# Design review: a nanobody against the TfoX C-terminal domain-containing protein

Target, the TfoX C-terminal domain-containing protein: MGELSKLPNIGKIVEEQLNQVGIYTEEQLARLGSRQAWLKIQSIDSSACINRLMGLEGAIRKIKKTELPEDVKKELKEFYQEHKLPFY

Starting nanobody, numbered sequentially along the chain: QVQLVESGGALVQPGGSLRLSCAASGFISDFEYDRWYRQAPGKEREWVAGIIDMINIAKYEDSVKGRFTISRDDARNTVYLQMNSLKPEDTAVYYCAKLSALNFYRFKTYWGQGTQVTVSS

Predicted structure:
Amino acid sequence: MGELSKLPNIGKIVEEQLNQVGIYTEEQLARLGSRQAWLKIQSIDSSACINRLMGLEGAIRKIKKTELPEDVKKELKEFYQEHKLPFY
Amino acid sequence: QVQLVESGGALVQPGGSLRLSCAASGFISDFEYDRWYRQAPGKEREWVAGIIDMINIAKYEDSVKGRFTISRDDARNTVYLQMNSLKPEDTAVYYCAKLSALNFYRFKTYWGQGTQVTVSS
Repeated sequence: MGELSKLPNIGKIVEEQLNQVGIYTEEQLARLGSRQAWLKIQSIDSSACINRLMGLEGAIRKIKKTELPEDVKKELKEFYQEHKLPFY
Repeated sequence: QVQLVESGGALVQPGGSLRLSCAASGFISDFEYDRWYRQAPGKEREWVAGIIDMINIAKYEDSVKGRFTISRDDARNTVYLQMNSLKPEDTAVYYCAKLSALNFYRFKTYWGQGTQVTVSS
């Protein structure tokens, strides 16, 4: 049973959010992918930002979010812009 | 492929209630994020409410919070929007939308055709 906060880019707050939406292990996170996991987090936190999406992808890849390939960052940014909710 | 049909829009007096339905047919994926949007004439489409599968967590835009309730009937593949204490500013065409994961990387939003809600005395 993995502790998600041991992955890159995932601290205690993000781990708690992942747990709230039913994601407890590295295997679960990797199976869902960063996009689905981020959408689930947005359902409980409408302020979920692009950095959280990139952090989740980096965690799955076992690298820092700043080390993501540029084409991956571009795709994630486009996904974020399409699916973000207004701040309230 | 996937078709969404809204129903339940009507003319209602201020303070009244309506229940909108969004029936889905066709292939439905394991990941579903159902949303309601509305668009008043001359305005941008705006998000109203959303409900995500498996955890049934509902979220609302601030101006409808406490008055609108989104719910899902998985057996009938239908999503509802219960609208209470309706105000003239709720007048709009209401659209349901279903965000589905087609695969690990690809997502698609399916839209209904809209149902008119008019709140007027």

All structures and changes in binding described here were predicted by computation, and none was measured.

## 1. L99I

With L99I in CDR3, the candidate was predicted to bind more weakly than the starting design. Leu99 had rested against the target's Leu39 and His83, but the variant could not be placed reliably, so no new contacts explained the loss. The starting design was kept.

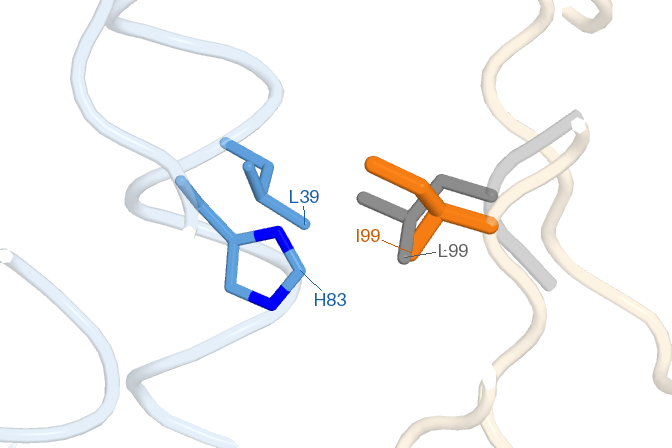
L99I is shown with the old side chain in gray, the new one in orange, and target Leu39 and His83 in blue. Each close-up shows one of several predicted models, with close polar atoms joined by dashes; a bond that most other predictions lack is treated as absent in the text.

## 2. F104P

Predicted affinity increased with the CDR3 mutation F104P, making this the best design so far. Phe104 had lain against target Leu32 and Gly33, where a helix gives way to a loop, while proline only grazed these two, Arg31 and Arg35. Elsewhere, binder Lys59 replaced Ile52 against target Ser43, and binder Trp47 and Glu61 lost target Tyr88. Proline may have helped by removing bulk or restraining CDR3.

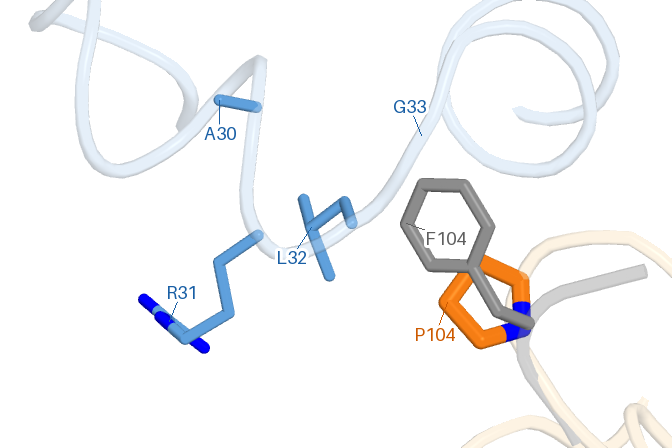
F104P is shown beside target Ala30, Arg31, Leu32 and Gly33.

## 3. K108E

K108E left predicted affinity about the same and was not kept. Neither lysine nor glutamate at this CDR3 position made a lasting contact with the target, which probably explains why reversing the charge mattered so little.

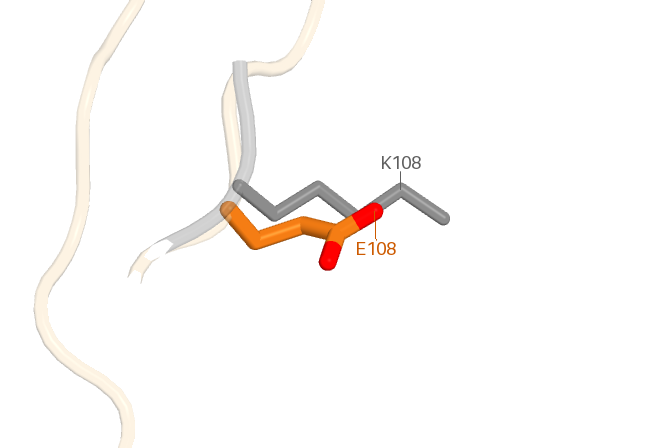
K108E is shown with no target residue near enough to draw.

## 4. I57V

The I57V candidate scored about level with the best design so far. In CDR2, Ile57 had touched target Ile44, and valine touched both Ile44 and Ser43, while binder Lys59 lost target Ser46. The shorter branched side chain apparently preserved the hydrophobic contact, but offered no advantage, and Ile57 stayed.

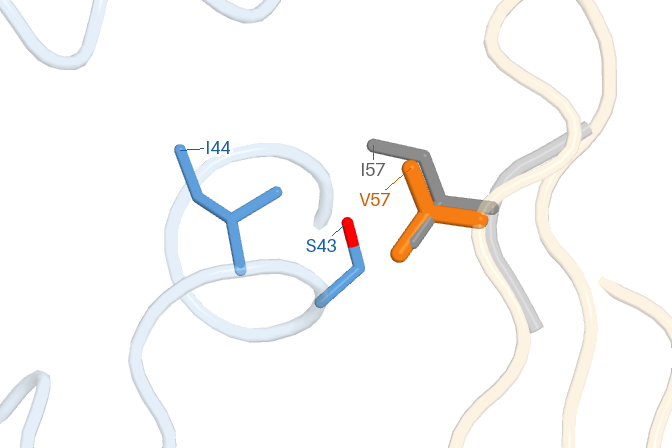
I57V is shown with target Ser43 and Ile44.

## 5. L99Y

The modelled interaction became much weaker with L99Y, which was dropped. Leucine had fitted against target Leu39 and His83, whereas the tyrosine variant had no dependable bound arrangement. A large ring with a polar tip may have been hard to accommodate between these helical residues.

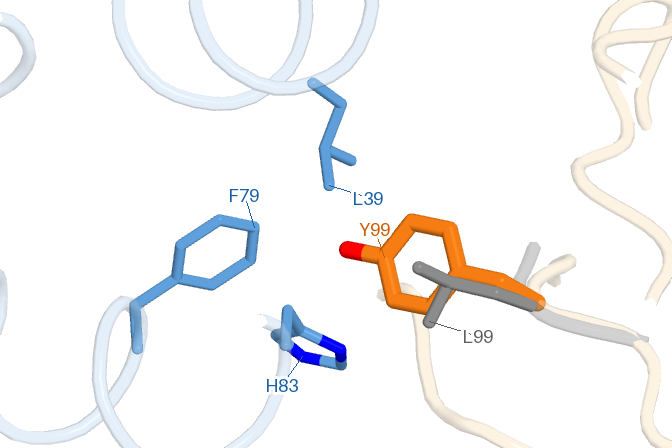
L99Y is laid onto the earlier design's pose, with target Leu39, Phe79 and His83.

## 6. R106S

Predicted affinity was essentially unchanged by R106S, and Arg106 was retained. This CDR3 position had no persistent target contact with either side chain. A salt bridge appeared elsewhere, between binder Asp53 and target Lys40, without a net benefit.

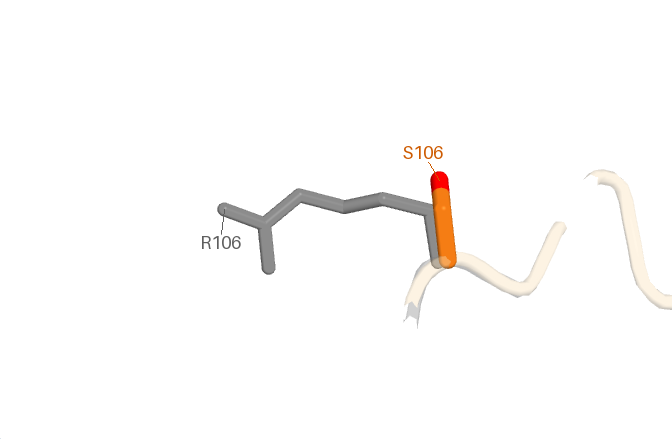
R106S is shown with no target residue within drawing range.

## 7. P104W

P104W scored below the best design so far and was set aside. Proline had brushed target Arg31, Leu32, Gly33 and Arg35, while tryptophan only skimmed Arg31 and Leu32. Together with the earlier phenylalanine result, this suggested that the helix end offered little shelter for an aromatic ring.

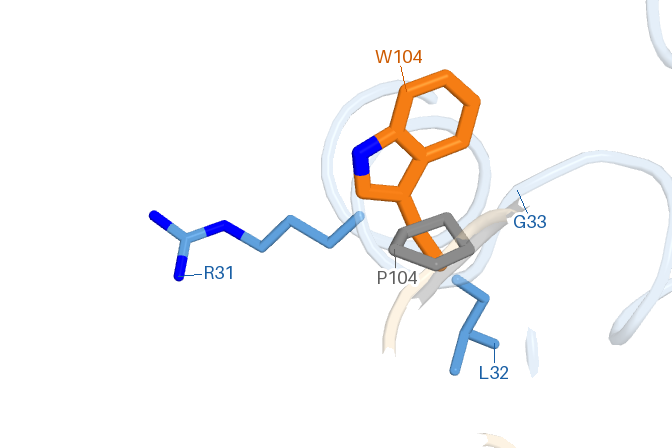
P104W is shown near target Arg31, Leu32 and Gly33.

## 8. I52P

Predicted affinity decreased with I52P in CDR2, so isoleucine stayed. Ile52 had leaned on target Leu39 and Lys40, whereas proline met Ser43 instead, and binder Lys59 lost target Ser46. Isoleucine probably covered the nonpolar parts of this helix better, and proline may also have distorted CDR2.

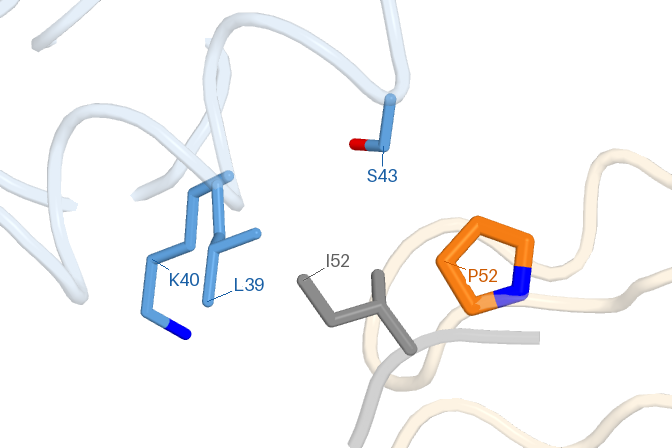
I52P is shown with target Leu39, Lys40 and Ser43.

## 9. I52Q and K59S

The candidate combining I52Q and K59S in CDR2 was predicted to bind far more weakly, and was discarded. Ile52 had contacted target Leu39 and Lys40, and Lys59 had reached target Ser43, Ser46 and Leu85. No trustworthy complex emerged for the variant. A polar glutamine at a hydrophobic contact was a plausible cause, but the mutations were not separated.

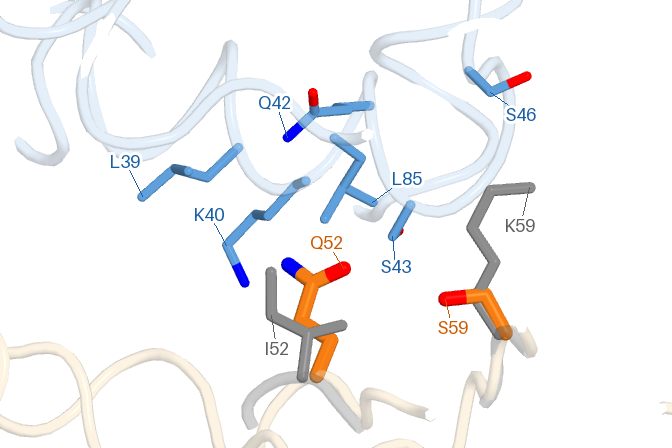
I52Q and K59S are laid onto the earlier design's pose, with target Leu39, Lys40, Gln42, Ser43, Ser46 and Leu85.

## 10. I57A and Y105R

Pairing I57A in CDR2 with Y105R in CDR3 made predicted affinity much lower, and neither was kept. Ile57 had covered target Ile44 and Tyr105 had lightly touched target Arg35, but the variant's placement was uncertain. Alanine may have been too short for Ile44, the new arginine may have repelled Arg35, or both.

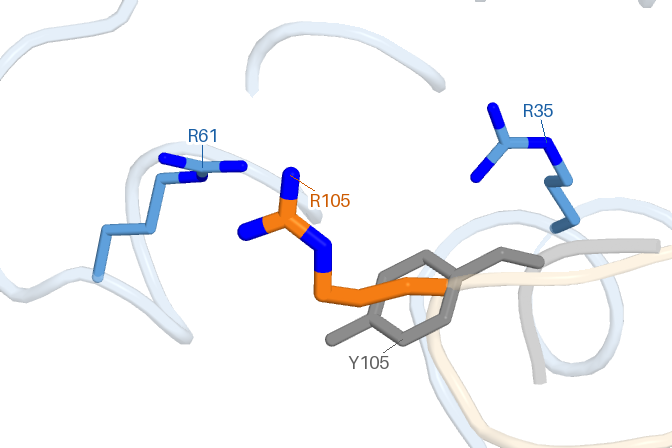
Y105R is shown with target Arg35 and Arg61.

## 11. P104K

With P104K the modelled interaction got stronger, and this candidate became the best design so far. In place of proline's glancing contacts, lysine hydrogen-bonded to the backbone of target Ala30 and settled against Gly33. Carbonyls at the end of a helix often lack partners, so an amine on a flexible chain plausibly suited this spot. Binder Ile52 also traded target Leu39 for Ser43, and binder Glu61 regained target Tyr88.

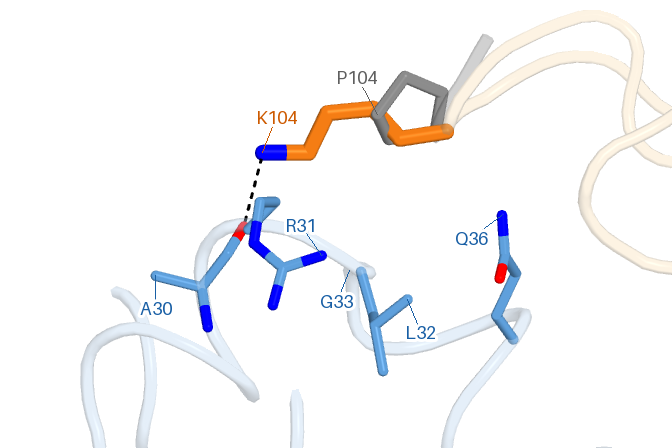
P104K is shown with target Ala30, Arg31, Leu32, Gly33 and Gln36.

## 12. F31Y and I55M

Together, F31Y in CDR1 and I55M in CDR2 lowered predicted affinity and were not carried forward. Phe31 had sat against target Gln36, Leu39 and Lys40, and tyrosine exchanged the Leu39 contact for Leu32. Methionine touched target Val21 as isoleucine had. The ring's move away from Leu39 could have been responsible, though methionine's greater flexibility could not be excluded.

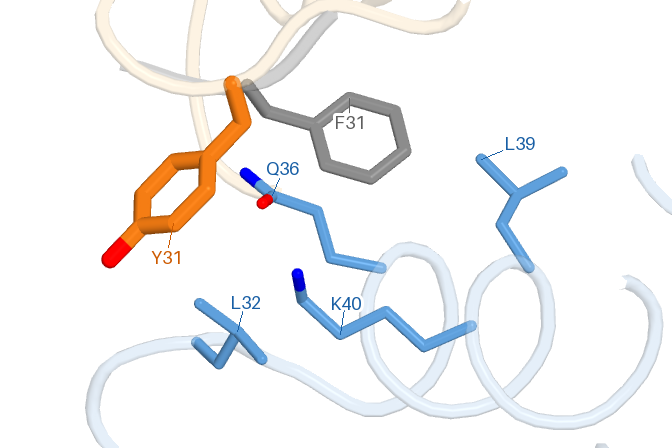
F31Y is shown with target Leu32, Gln36, Leu39 and Lys40.

## 13. K59T

K59T made no appreciable difference to predicted affinity and was not adopted. Lysine had contacted target Ser46, and threonine contacted Ser43 instead. The long, positively charged side chain therefore seemed dispensable beside these small polar residues.

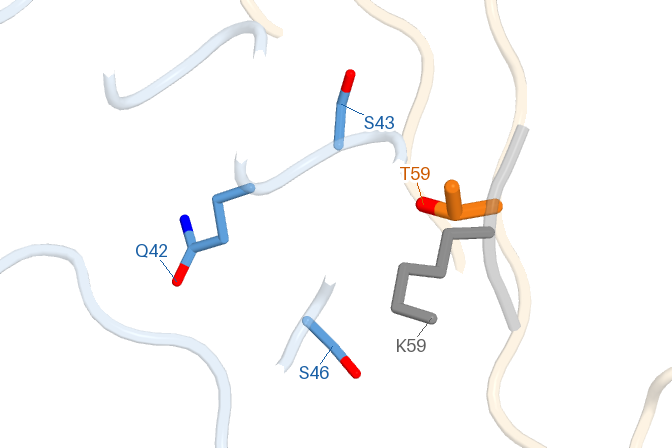
K59T is shown beside target Gln42, Ser43 and Ser46.

## 14. I55L and L99R

Predicted affinity decreased sharply when I55L was combined with L99R, and both were dropped. Ile55 had met target Val21, and Leu99 target Leu39 and His83, but the variant could not be positioned with confidence. As with tyrosine, a larger, more polar residue at 99 was the likelier problem, although I55L was never tested alone.

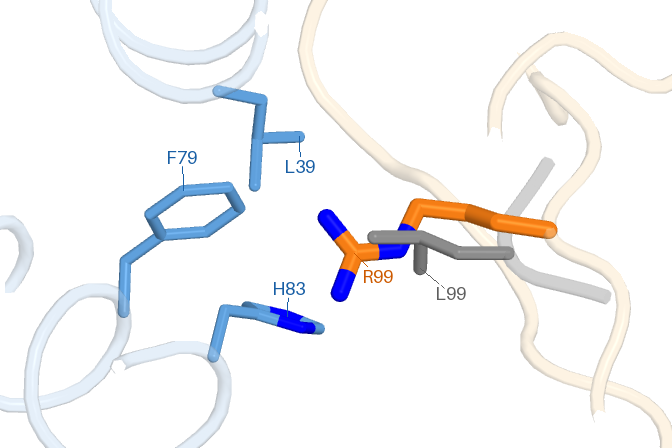
L99R is laid onto the earlier design's pose, with target Leu39, Phe79 and His83.

## 15. M54A and I55N

The CDR2 pair M54A and I55N scored on a par with the best design so far and was not kept. Neither methionine nor alanine at 54 engaged the target consistently. Asn55 replaced isoleucine's nonpolar contact with target Val21 by a hydrogen bond to that residue's backbone, possibly an even trade.

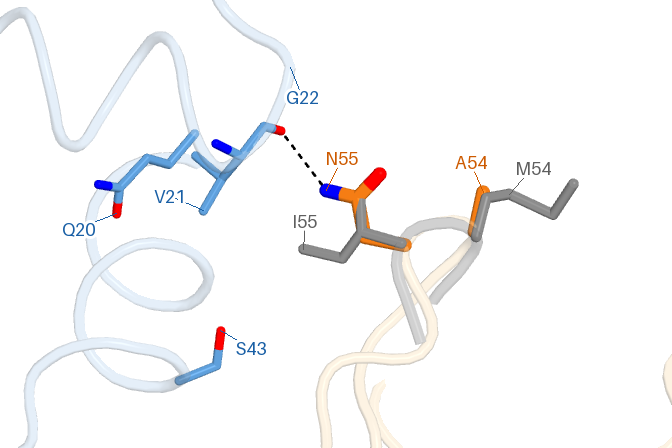
I55N and M54A are shown with target Gln20, Val21, Gly22 and Ser43.

## 16. M54D and K59S

Carrying M54D and K59S, the candidate was predicted to bind more tightly and became the best design so far. Where Met54 had lacked a stable partner, aspartate formed a salt bridge with target Lys40. Ser59 gave up lysine's contact with target Ser46 and only brushed Ser43. The charge pair was the likelier source of the gain, given the neutral K59T result, but neither mutation was isolated.

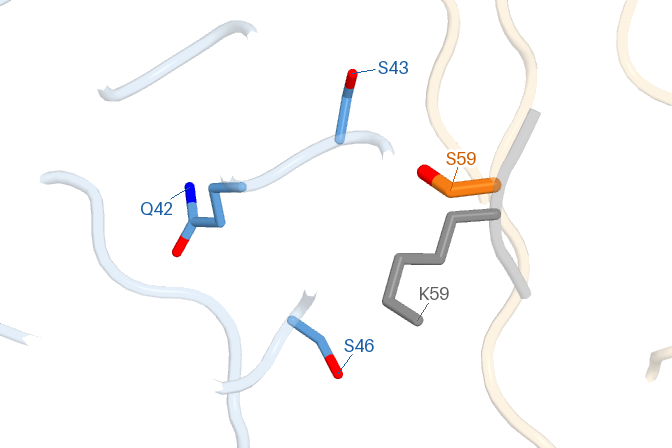
K59S is shown with target Gln42, Ser43 and Ser46.

## 17. L99I

Made again in this background, L99I raised predicted affinity and was kept. Leucine had touched target Leu39 and His83, while isoleucine held only His83, and the binder's own Arg35 gained a contact with target Leu85. The same mutation had scored below the starting design in candidate 1, so its effect apparently depended on the changes at 54, 59 or 104. The contacts did not fully explain the reversal.

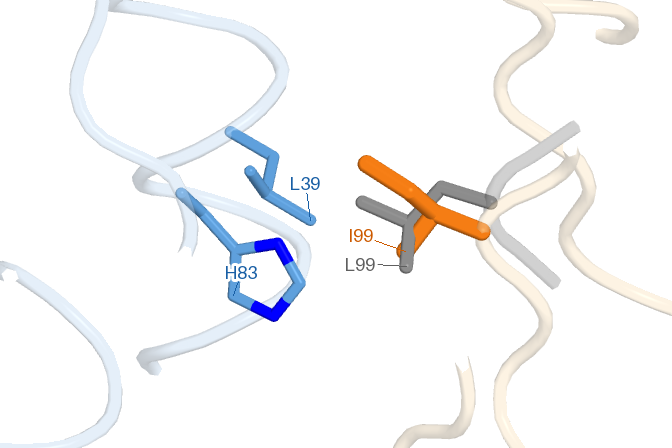
L99I is shown with target Leu39 and His83.

## The resulting design and what the target favors

Candidate 17 was the best overall. It differed from the start by M54D, K59S, L99I and F104K, had a confidently modelled interface, and was predicted to bind far more tightly.

Final sequence: QVQLVESGGALVQPGGSLRLSCAASGFISDFEYDRWYRQAPGKEREWVAGIIDDINIASYEDSVKGRFTISRDDARNTVYLQMNSLKPEDTAVYYCAKISALNKYRFKTYWGQGTQVTVSS

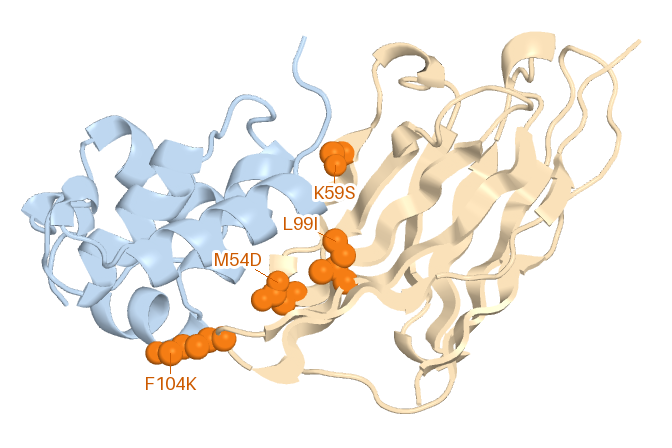
The whole final complex is shown with the target in pale blue, the binder in pale orange, and side chains that differ from the start as orange spheres.

The predictions favored a largely hydrophobic surface over the target helix that carries Leu39. Binder Phe31, Tyr33 and Phe107 gathered around that leucine, with Phe107 also reaching target Phe79. Binder Ile52 lay on target Lys40 and Ser43, and Ile57, where valine also served, covered target Ile44. Near the target's C-terminus, binder Ile99 met His83, binder Arg35 hydrogen-bonded to the His83 backbone, and framework Trp47 rested on Leu85 and Pro86. Binder positions 33, 35, 47 and 107 were never varied, so their importance was inferred from contacts alone.

Around this core, the predictions favored polar side chains with specific partners: Lys104 for the backbone of target Ala30, and Asp54, introduced together with Ser59, for target Lys40. The backbone of binder Tyr105 added a hydrogen bond to target Arg35. Binder positions 59, 106 and 108 tolerated substitution, and 55 accepted asparagine alongside M54A.

The predictions argued against aromatic rings at 104, proline at 52, and tyrosine or probably arginine at 99. Glutamine at 52, alanine at 57, arginine at 105 and tyrosine at 31 were also suspect, though each was tested only in a pair. Position 99 appeared to need a medium-sized aliphatic side chain, with the choice between leucine and isoleucine depending on the rest of the binder.